The target was an FHA domain containing protein from Chthoniobacter, with the sequence: MKILTIGRKGTDIVLEDAEKQISRLHAELTITDNGRYYLVDCGSSNGTAIKRNGAWKPVKQEYVSGDDEVRFGGYFSIQVSDLLRKAQEPVTRYS

The starting binder was a nanobody (VHH): QVQLQESGGGLVQPGGSLRLSCAASGRLLSNYRASWFRQAPGKEREFVAVAWFKLGVAFYADSVQGRFTVSRDDAKNTVYLQMNSLKPEDTAVYYCAIKEFGPDADGYEYWGQGTQVTVSS

The two are predicted to dock like this:
């Protein structure tokens, strides 16, 4: 079981947010022991959505797959597989 | 800043029950998640349970699914782990952890000191 934080800064996955629509602690992505993914919105200001049947469905919590597209803050969209890739990138920056 | 203290551990026979408490020293925000982990001697710490209380969602390790339940009492500023049908393999030190969310949250995950649970005949 691994919980990855998602947000504008100071999180495990940092999303670029030129429009300031993403909360500092926006969402969490849980990787279960069975390798499934569970997305929760952490009370974000501008919400979280999942693309279902060609439309954005606002969600507070939902199982997702790697092929699902998710949206933070009403404009920033990304596939779950790309979120997971961002979490696996080494943070080797000296700063 | 929040300090956490677990209690309610002890010696119990197989098939028995215990309720662990995780008491916070300061008032918790309304939006938080709580987690329980355990560590047996010579083993890595393992996940037991997590709950996002505002969302009403909890996950449990496969080994405890259907036997353990996470809950809270906001008036007492306390999170609980109800453990039923205990087995010798549940013997471990149990830890709680809490992370708060929202504009007033500090972003830290707080950990307790642990409480021993021993399941033995």
């Amino acid at each position: 079981m691994k919980i990855l934080t998602i947000g504008r800064k100071g999180t495990d996955i940092v999303l670029e947010d030129a429009e300031k629509q993403i909360s500092r602690l926006h969402a969490e992505l849980t990787i279960t022991d069975n390798g499934r993914y569970y997305l929760v919105d952490c009370g974000s200001s501008n919400g979280t959505a999942i693309k279902r049947n060609g439309a954005w469905k606002p969600v507070k919590q939902e199982y997702v797959s790697g092929d699902d597209e998710v949206r933070f803050g009403g404009y920033f969209s990304i596939q779950v597989s790309d979120l997971l890739r961002k979490a696996q990138e080494p943070v080797t920056r000296y700063s | 800043q929040v300090q956490l203290q677990e209690s309610g551990g002890g010696l119990v026979q197989p098939g028995g029950s215990l309720r662990l408490s995780c008491a916070a020293s300061g008032r918790l925000l309304s939006n938080y998640r709580a987690s329980w982990f355990r560590q047996a001697p010579g083993k890595e710490r393992e996940f037991v349970a997590v709950a996002w209380f505002k969302l009403g969602v909890a996950f449990y390790a496969d080994s405890v699914q259907g036997r353990f339940t996470v809950s809270r009492d906001d008036a007492k500023n306390t999170v609980y782990l109800q453990m039923n049908s205990l087995k010798p393999e549940d013997t471990a030190v149990y830890y709680c952890a809490i992370k708060e969310f929202g504009p007033d949250a500090d972003g830290y995950e707080y950990w307790g000191q642990g409480t021993q649970v021993t399941v033995s005949s």

The site comprised target strand residues, including Ile3, Glu28, Tyr38 and Val40, and loop residues such as Met1, Arg24 and Cys42. Binder Arg33 formed a salt bridge with target Glu28, CDR2 covered the neighbouring hydrophobic surface, and CDR3 reached the loops. Numbering is sequential along each chain and follows no antibody scheme. All structures and binding outcomes came from prediction, with nothing measured. Each variant was made from, and compared with, the best binder so far, called the incumbent.

Replacing tryptophan 52 with arginine, lysine 99 with leucine and alanine 105 with serine gave a variant that greatly underperformed the starting design in silico. Trp52 had lain against target Ile3 and Val40 and hydrogen-bonded to Glu28, while the Ala105 backbone had bonded to target Arg24. The variant could not be placed reliably, leaving the cause unresolved.

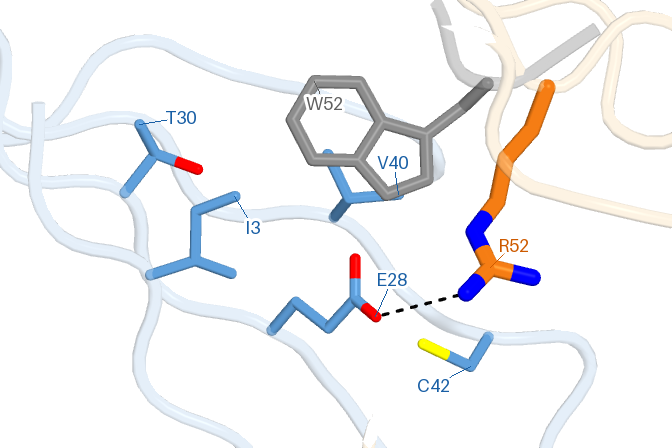
Tryptophan 52 to arginine is shown with the old side chain gray, the new one orange, and target Ile3, Glu28, Thr30, Val40 and Cys42 blue. Throughout, dashed lines are the polar contacts of just the one model drawn; a bond that most other predictions lack is treated as absent in the text.

Tryptophan 52 to arginine, alanine 105 to serine and tyrosine 108 to lysine together also underperformed by a wide margin, yielding no dependable complex. Tyr108 had made no consistent target contact. Suspicion therefore fell on the two replacements shared with the preceding variant, although neither was isolated.

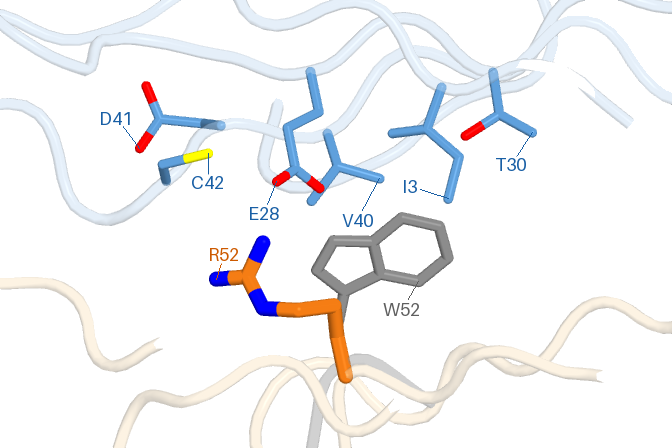
Tryptophan 52 to arginine is shown beside target Ile3, Glu28, Val40 and Asp41.

A variant combining asparagine 31 to serine, arginine 33 to tyrosine and valine 50 to phenylalanine underperformed severely. Asn31 had hydrogen-bonded to the backbone of target Cys42, and Val50 had grazed target Ile3. Tyrosine cannot reproduce the salt bridge from Arg33 to target Glu28, a plausible cost, but the variant's position on the target was too uncertain to confirm this.

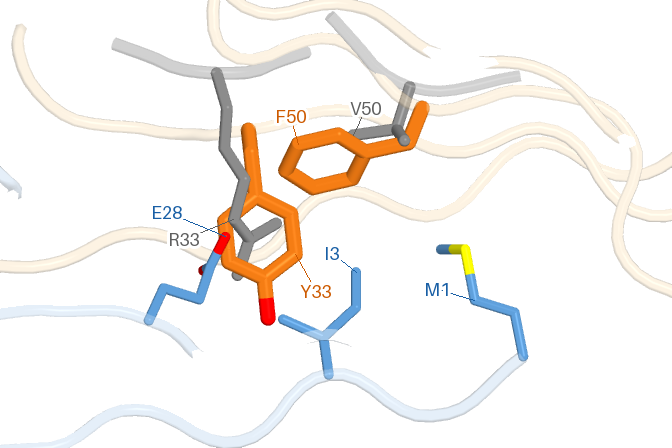
Arginine 33 to tyrosine and valine 50 to phenylalanine are shown with target Met1, Ile3 and Glu28.

A variant combining leucine 29 to serine, tryptophan 52 to arginine and lysine 99 to leucine greatly outperformed the starting design in silico and became the incumbent. In CDR2, Arg52 formed a salt bridge with target Glu28, hydrogen-bonded to Thr30 and kept contact with Val40. In CDR3, Lys99 had only brushed target Thr5 and Glu28, whereas Leu99 found a nonpolar partner in target Leu25. Binder Gly102 gained a backbone hydrogen bond with target Cys42, and binder Phe101 and Pro103 met target Val40 and Ser45, respectively, although the bond from Ala105 to target Arg24 disappeared.

Neither residue at position 29 touched the target consistently. Because the other two replacements had already appeared together in an underperforming variant, their effect seemed to depend on the surrounding sequence.

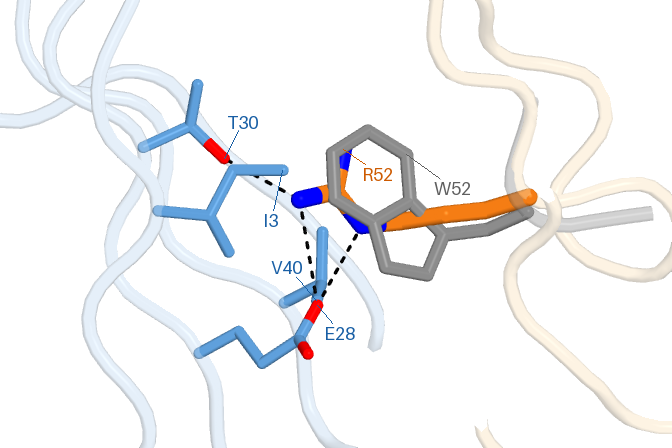
Tryptophan 52 to arginine is shown among target Ile3, Glu28, Thr30 and Val40.

Leucine 55 to asparagine, in CDR2, underperformed the new incumbent heavily. The leucine side chain had covered target Val40 while its backbone bonded to target Gln61. No trustworthy complex emerged, but a polar amide was probably a poor substitute against valine.

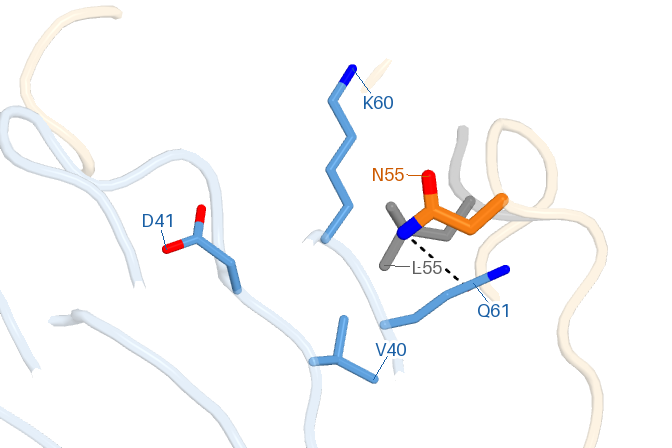
Leucine 55 to asparagine is shown with target Val40, Asp41, Lys60 and Gln61.

With leucine 99 to alanine as its only replacement, the next variant greatly underperformed and had no well-defined binding mode. A methyl group presumably could not reach target Leu25 as leucine had, suggesting that this contact helped seat CDR3.

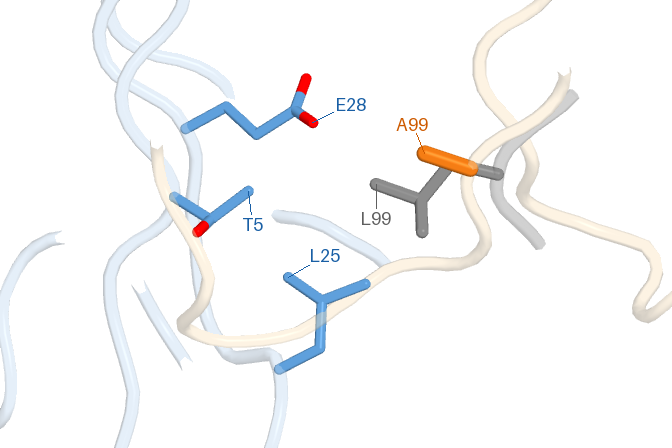
Leucine 99 to alanine is overlaid on the earlier design's pose, near target Thr5, Leu25 and Glu28.

Leucine 55 to arginine, valine 57 to tryptophan and phenylalanine 101 to glutamate jointly underperformed by a large margin. Leu55 and Val57 had rested on target Val40 and Tyr38, and Phe101 on target Glu28, Val40 and Cys42. Charging two hydrophobic positions, one next to an acidic target residue, may have been responsible, though the new contacts could not be established.

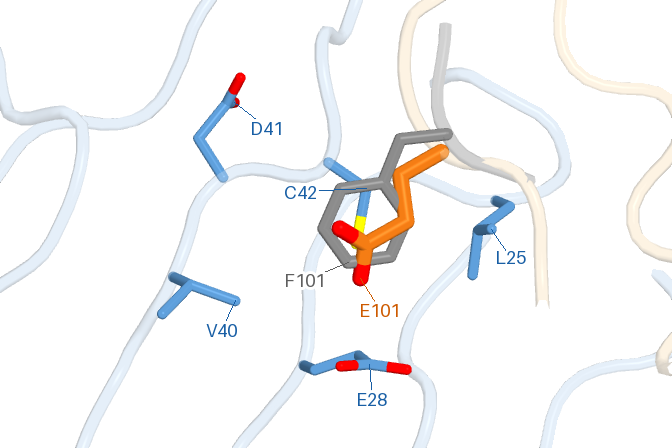
Phenylalanine 101 to glutamate is overlaid on the earlier design's pose, with target Leu25, Glu28, Val40 and Cys42.

Asparagine 31 to aspartate, in CDR1, underperformed sharply in silico and left the binder without a reliable placement. Asn31 had only skimmed target Gly43 in the incumbent. The added charge may have been unfavourable, but so slight a contact did not explain so large a loss.

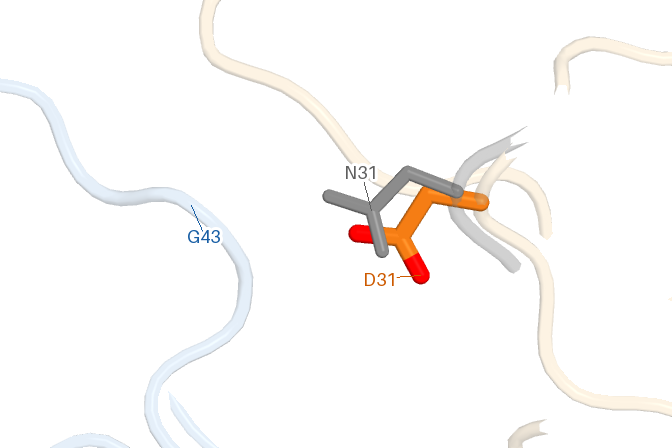
Asparagine 31 to aspartate is shown beside target Gly43.

The variant carrying arginine 52 to serine, leucine 99 to isoleucine and proline 103 to asparagine greatly underperformed. Serine was probably too short to replace the contacts of Arg52 with target Glu28, Thr30 and Val40. Packing against target Leu25 and Ser45 could also have suffered, and no credible complex was available to separate these effects.

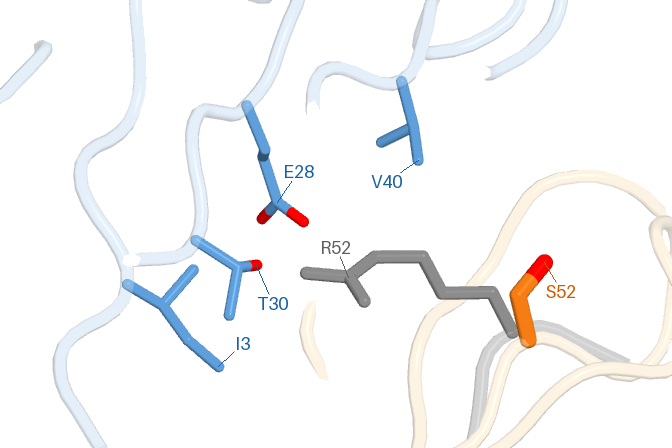
Arginine 52 to serine is overlaid on the earlier design's pose, with target Ile3, Glu28, Thr30 and Val40.

Arginine 52 to tyrosine outperformed the incumbent in silico and was carried forward. Tyr52 hydrogen-bonded to target Glu28 and lay against Val40, giving up the salt bridge and the bond to Thr30. Elsewhere, binder Leu55 gained packing with target Gln61, and binder Arg33 lost it with target Ile3. An aromatic ring with a polar tip apparently suited this boundary between acidic and hydrophobic surface, with no positive charge required.

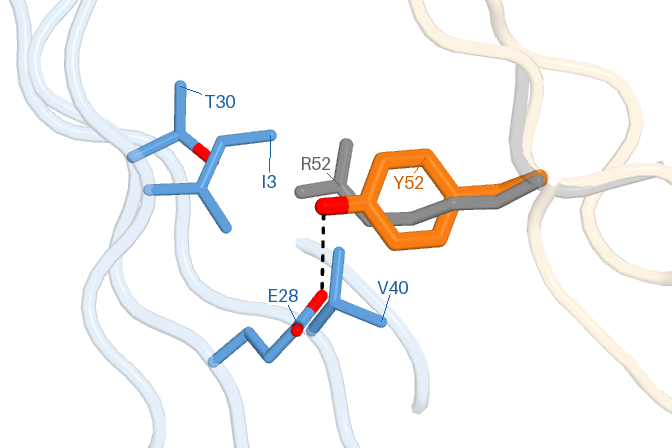
Arginine 52 to tyrosine is shown with target Ile3, Glu28, Thr30 and Val40.

Tyrosine 52 to tryptophan roughly matched the incumbent, so tyrosine stayed. Tryptophan made the same contacts with target Glu28 and Val40, consistent with either aromatic donor filling the role. Binder Arg33 and Phe59 gained some packing, while binder Asp62 lost a backbone hydrogen bond to target Asp33.

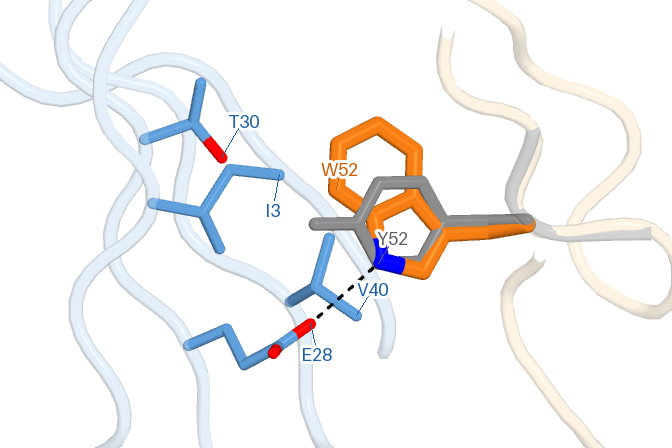
Tyrosine 52 to tryptophan is shown with target Ile3, Glu28, Thr30 and Val40.

Leucine 55 to glycine underperformed. Without a side chain, the position lost target Val40 and kept only a faint contact with Gln61, no longer forming the backbone hydrogen bond. New contacts elsewhere with target Ile3 and Tyr63 evidently did not compensate.

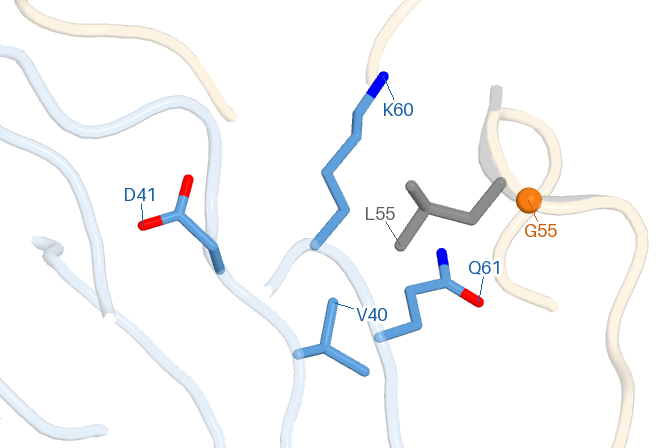
Leucine 55 to glycine is shown near target Val40 and Gln61.

Together, phenylalanine 59 to valine, leucine 99 to lysine and glycine 107 to serine underperformed heavily. Val59 retained target Met1 and Tyr38 but lost Thr32, and position 107 remained marginal. Lys99 exchanged packing on target Leu25 for a salt bridge with Glu28, and CDR3 lost its backbone bond to target Cys42 and its contact with Ser45. Binder Asp106 also gained a salt bridge, to target Arg24, so added charge pairs appeared unable to offset the lost fit.

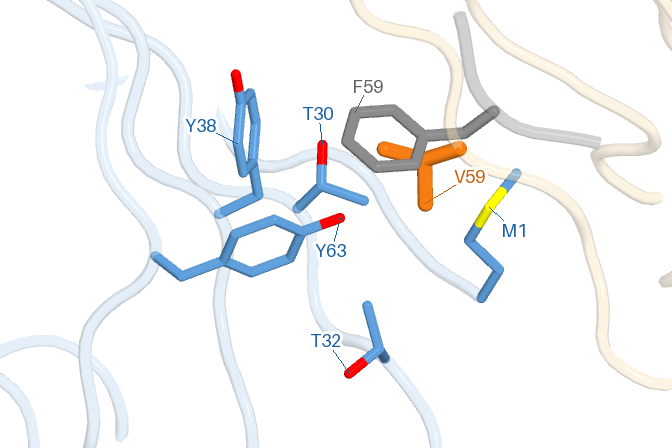
Phenylalanine 59 to valine is shown with target Met1, Thr32, Tyr38 and Tyr63.

Within CDR3, phenylalanine 101 to arginine, proline 103 to tyrosine and alanine 105 to threonine produced a variant that greatly underperformed. Phe101 had contacted target Leu25 and Cys42, Pro103 target Ser45, and Ala105 target Leu25. Bulkier or more polar residues may have disrupted this close fit, but the modelled arrangement was too uncertain to tell.

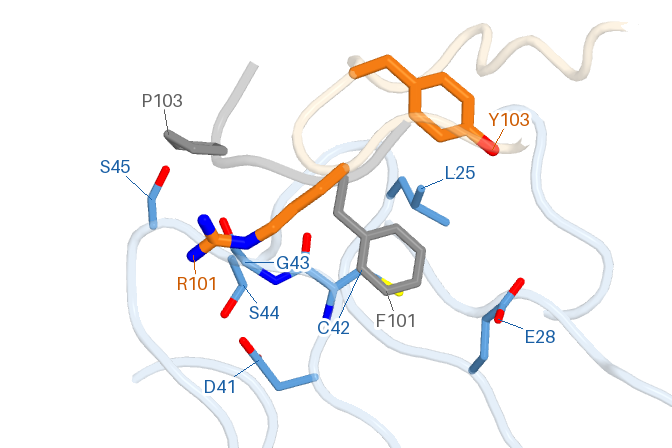
Phenylalanine 101 to arginine and proline 103 to tyrosine are overlaid on the earlier design's pose, near target Leu25, Cys42 and Ser45.

Leucine 55 to phenylalanine, alanine 105 to serine and aspartate 106 to glutamate performed about level with the incumbent and were not retained. Phe55 covered target Val40, Lys60 and Gln61, though without the backbone bond, suggesting room for another large hydrophobic residue. Ser105 preserved contact with target Leu25, whereas Glu106 touched target Arg24 more lightly than aspartate had.

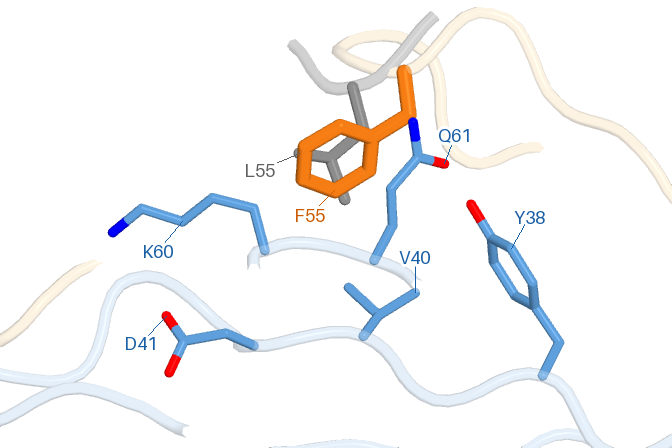
Leucine 55 to phenylalanine is shown with target Tyr38, Val40, Lys60 and Gln61.

Combining valine 50 to lysine, leucine 99 to glycine and alanine 105 to aspartate made the binder underperform severely, with no convincing placement. Val50 had rested on target Ile3, and the other two on target Leu25. Each replacement removed or charged a nonpolar contact, so any could have contributed.

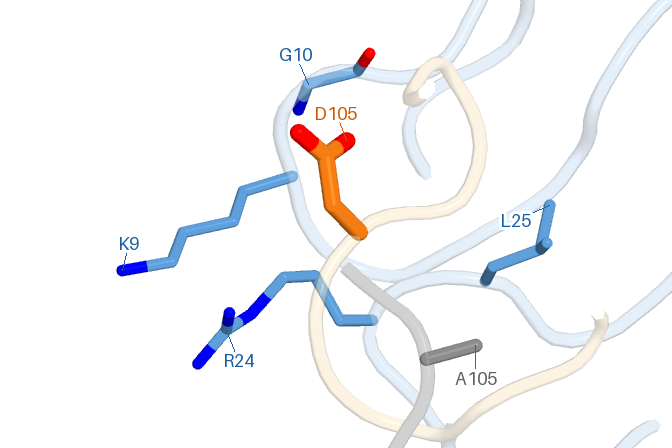
Alanine 105 to aspartate is overlaid on the earlier design's pose, with target Lys9, Gly10, Arg24 and Leu25.

The variant with proline 103 to aspartate, aspartate 106 to glutamate and tyrosine 108 to leucine underperformed in silico. Asp103 kept contact with target Ser45 and added hydrogen bonds to it and to the Gly43 backbone. Glu106 loosened the contact with target Arg24, and position 108 still had no regular partner. Losing proline's rigidity might have outweighed the new bonds, but the contacts gave no clear explanation.

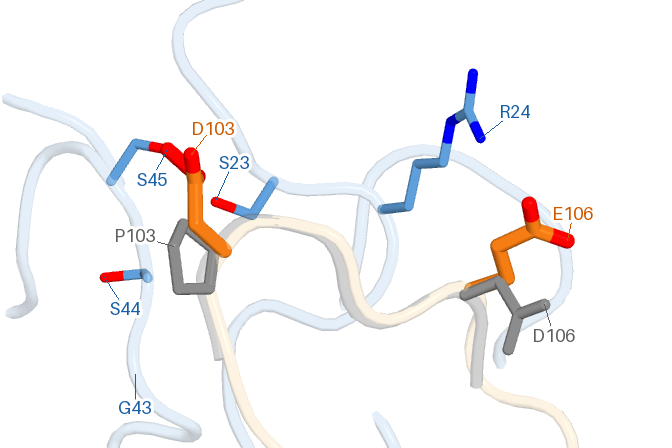
Proline 103 to aspartate and aspartate 106 to glutamate are shown with target Arg24, Gly43 and Ser45.

Leucine 55 to aspartate underperformed by a wide margin. Asp55 still touched target Gln61 but lost both the backbone bond to it and the packing on Val40. As with asparagine, a polar group seemed ill suited to this patch.

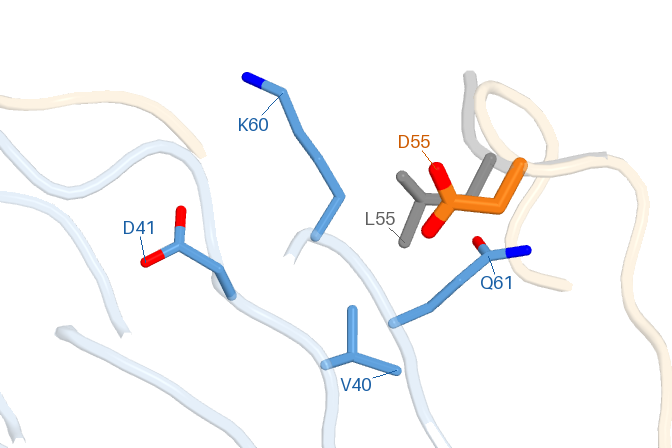
Leucine 55 to aspartate is shown with target Val40, Asp41, Lys60 and Gln61.

The best design overall carried leucine 29 to serine, tryptophan 52 to tyrosine and lysine 99 to leucine. It greatly outperformed the start in silico and had a confidently predicted interface. Its sequence was: QVQLQESGGGLVQPGGSLRLSCAASGRLSSNYRASWFRQAPGKEREFVAVAYFKLGVAFYADSVQGRFTVSRDDAKNTVYLQMNSLKPEDTAVYYCAILEFGPDADGYEYWGQGTQVTVSS

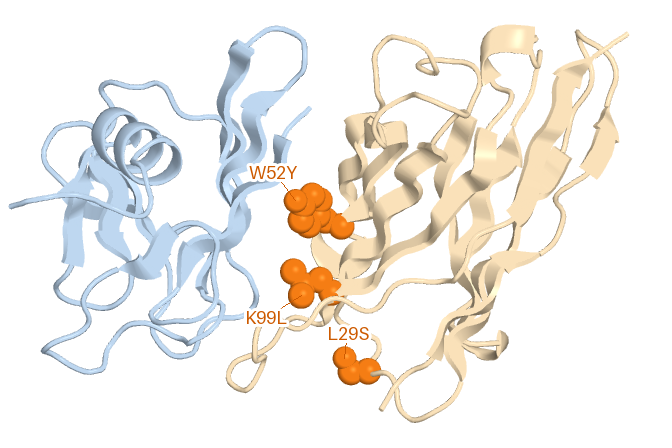
The final complex is shown with the target pale blue, the binder pale orange and the side chains that differ from the start as orange spheres.

The predictions favoured a binder that paired with target Glu28 while covering the hydrophobic surface around it. Single replacements supported an aromatic hydrogen-bond donor, tyrosine or tryptophan, at binder position 52, a large hydrophobic residue at 55 against target Val40, and leucine at 99 against target Leu25. Less directly supported were the salt bridge from binder Arg33, the nonpolar contacts of binder Val50, Val57, Phe59 and Phe101, and the fit of binder Gly102 and Pro103 against target Cys42 and Ser45. The predictions disfavoured glycine, asparagine or aspartate at 55, alanine at 99 and aspartate at 31, as well as combinations that charged the nonpolar contacts. Extra salt bridges or hydrogen bonds did not ensure better predicted binding when packing was lost.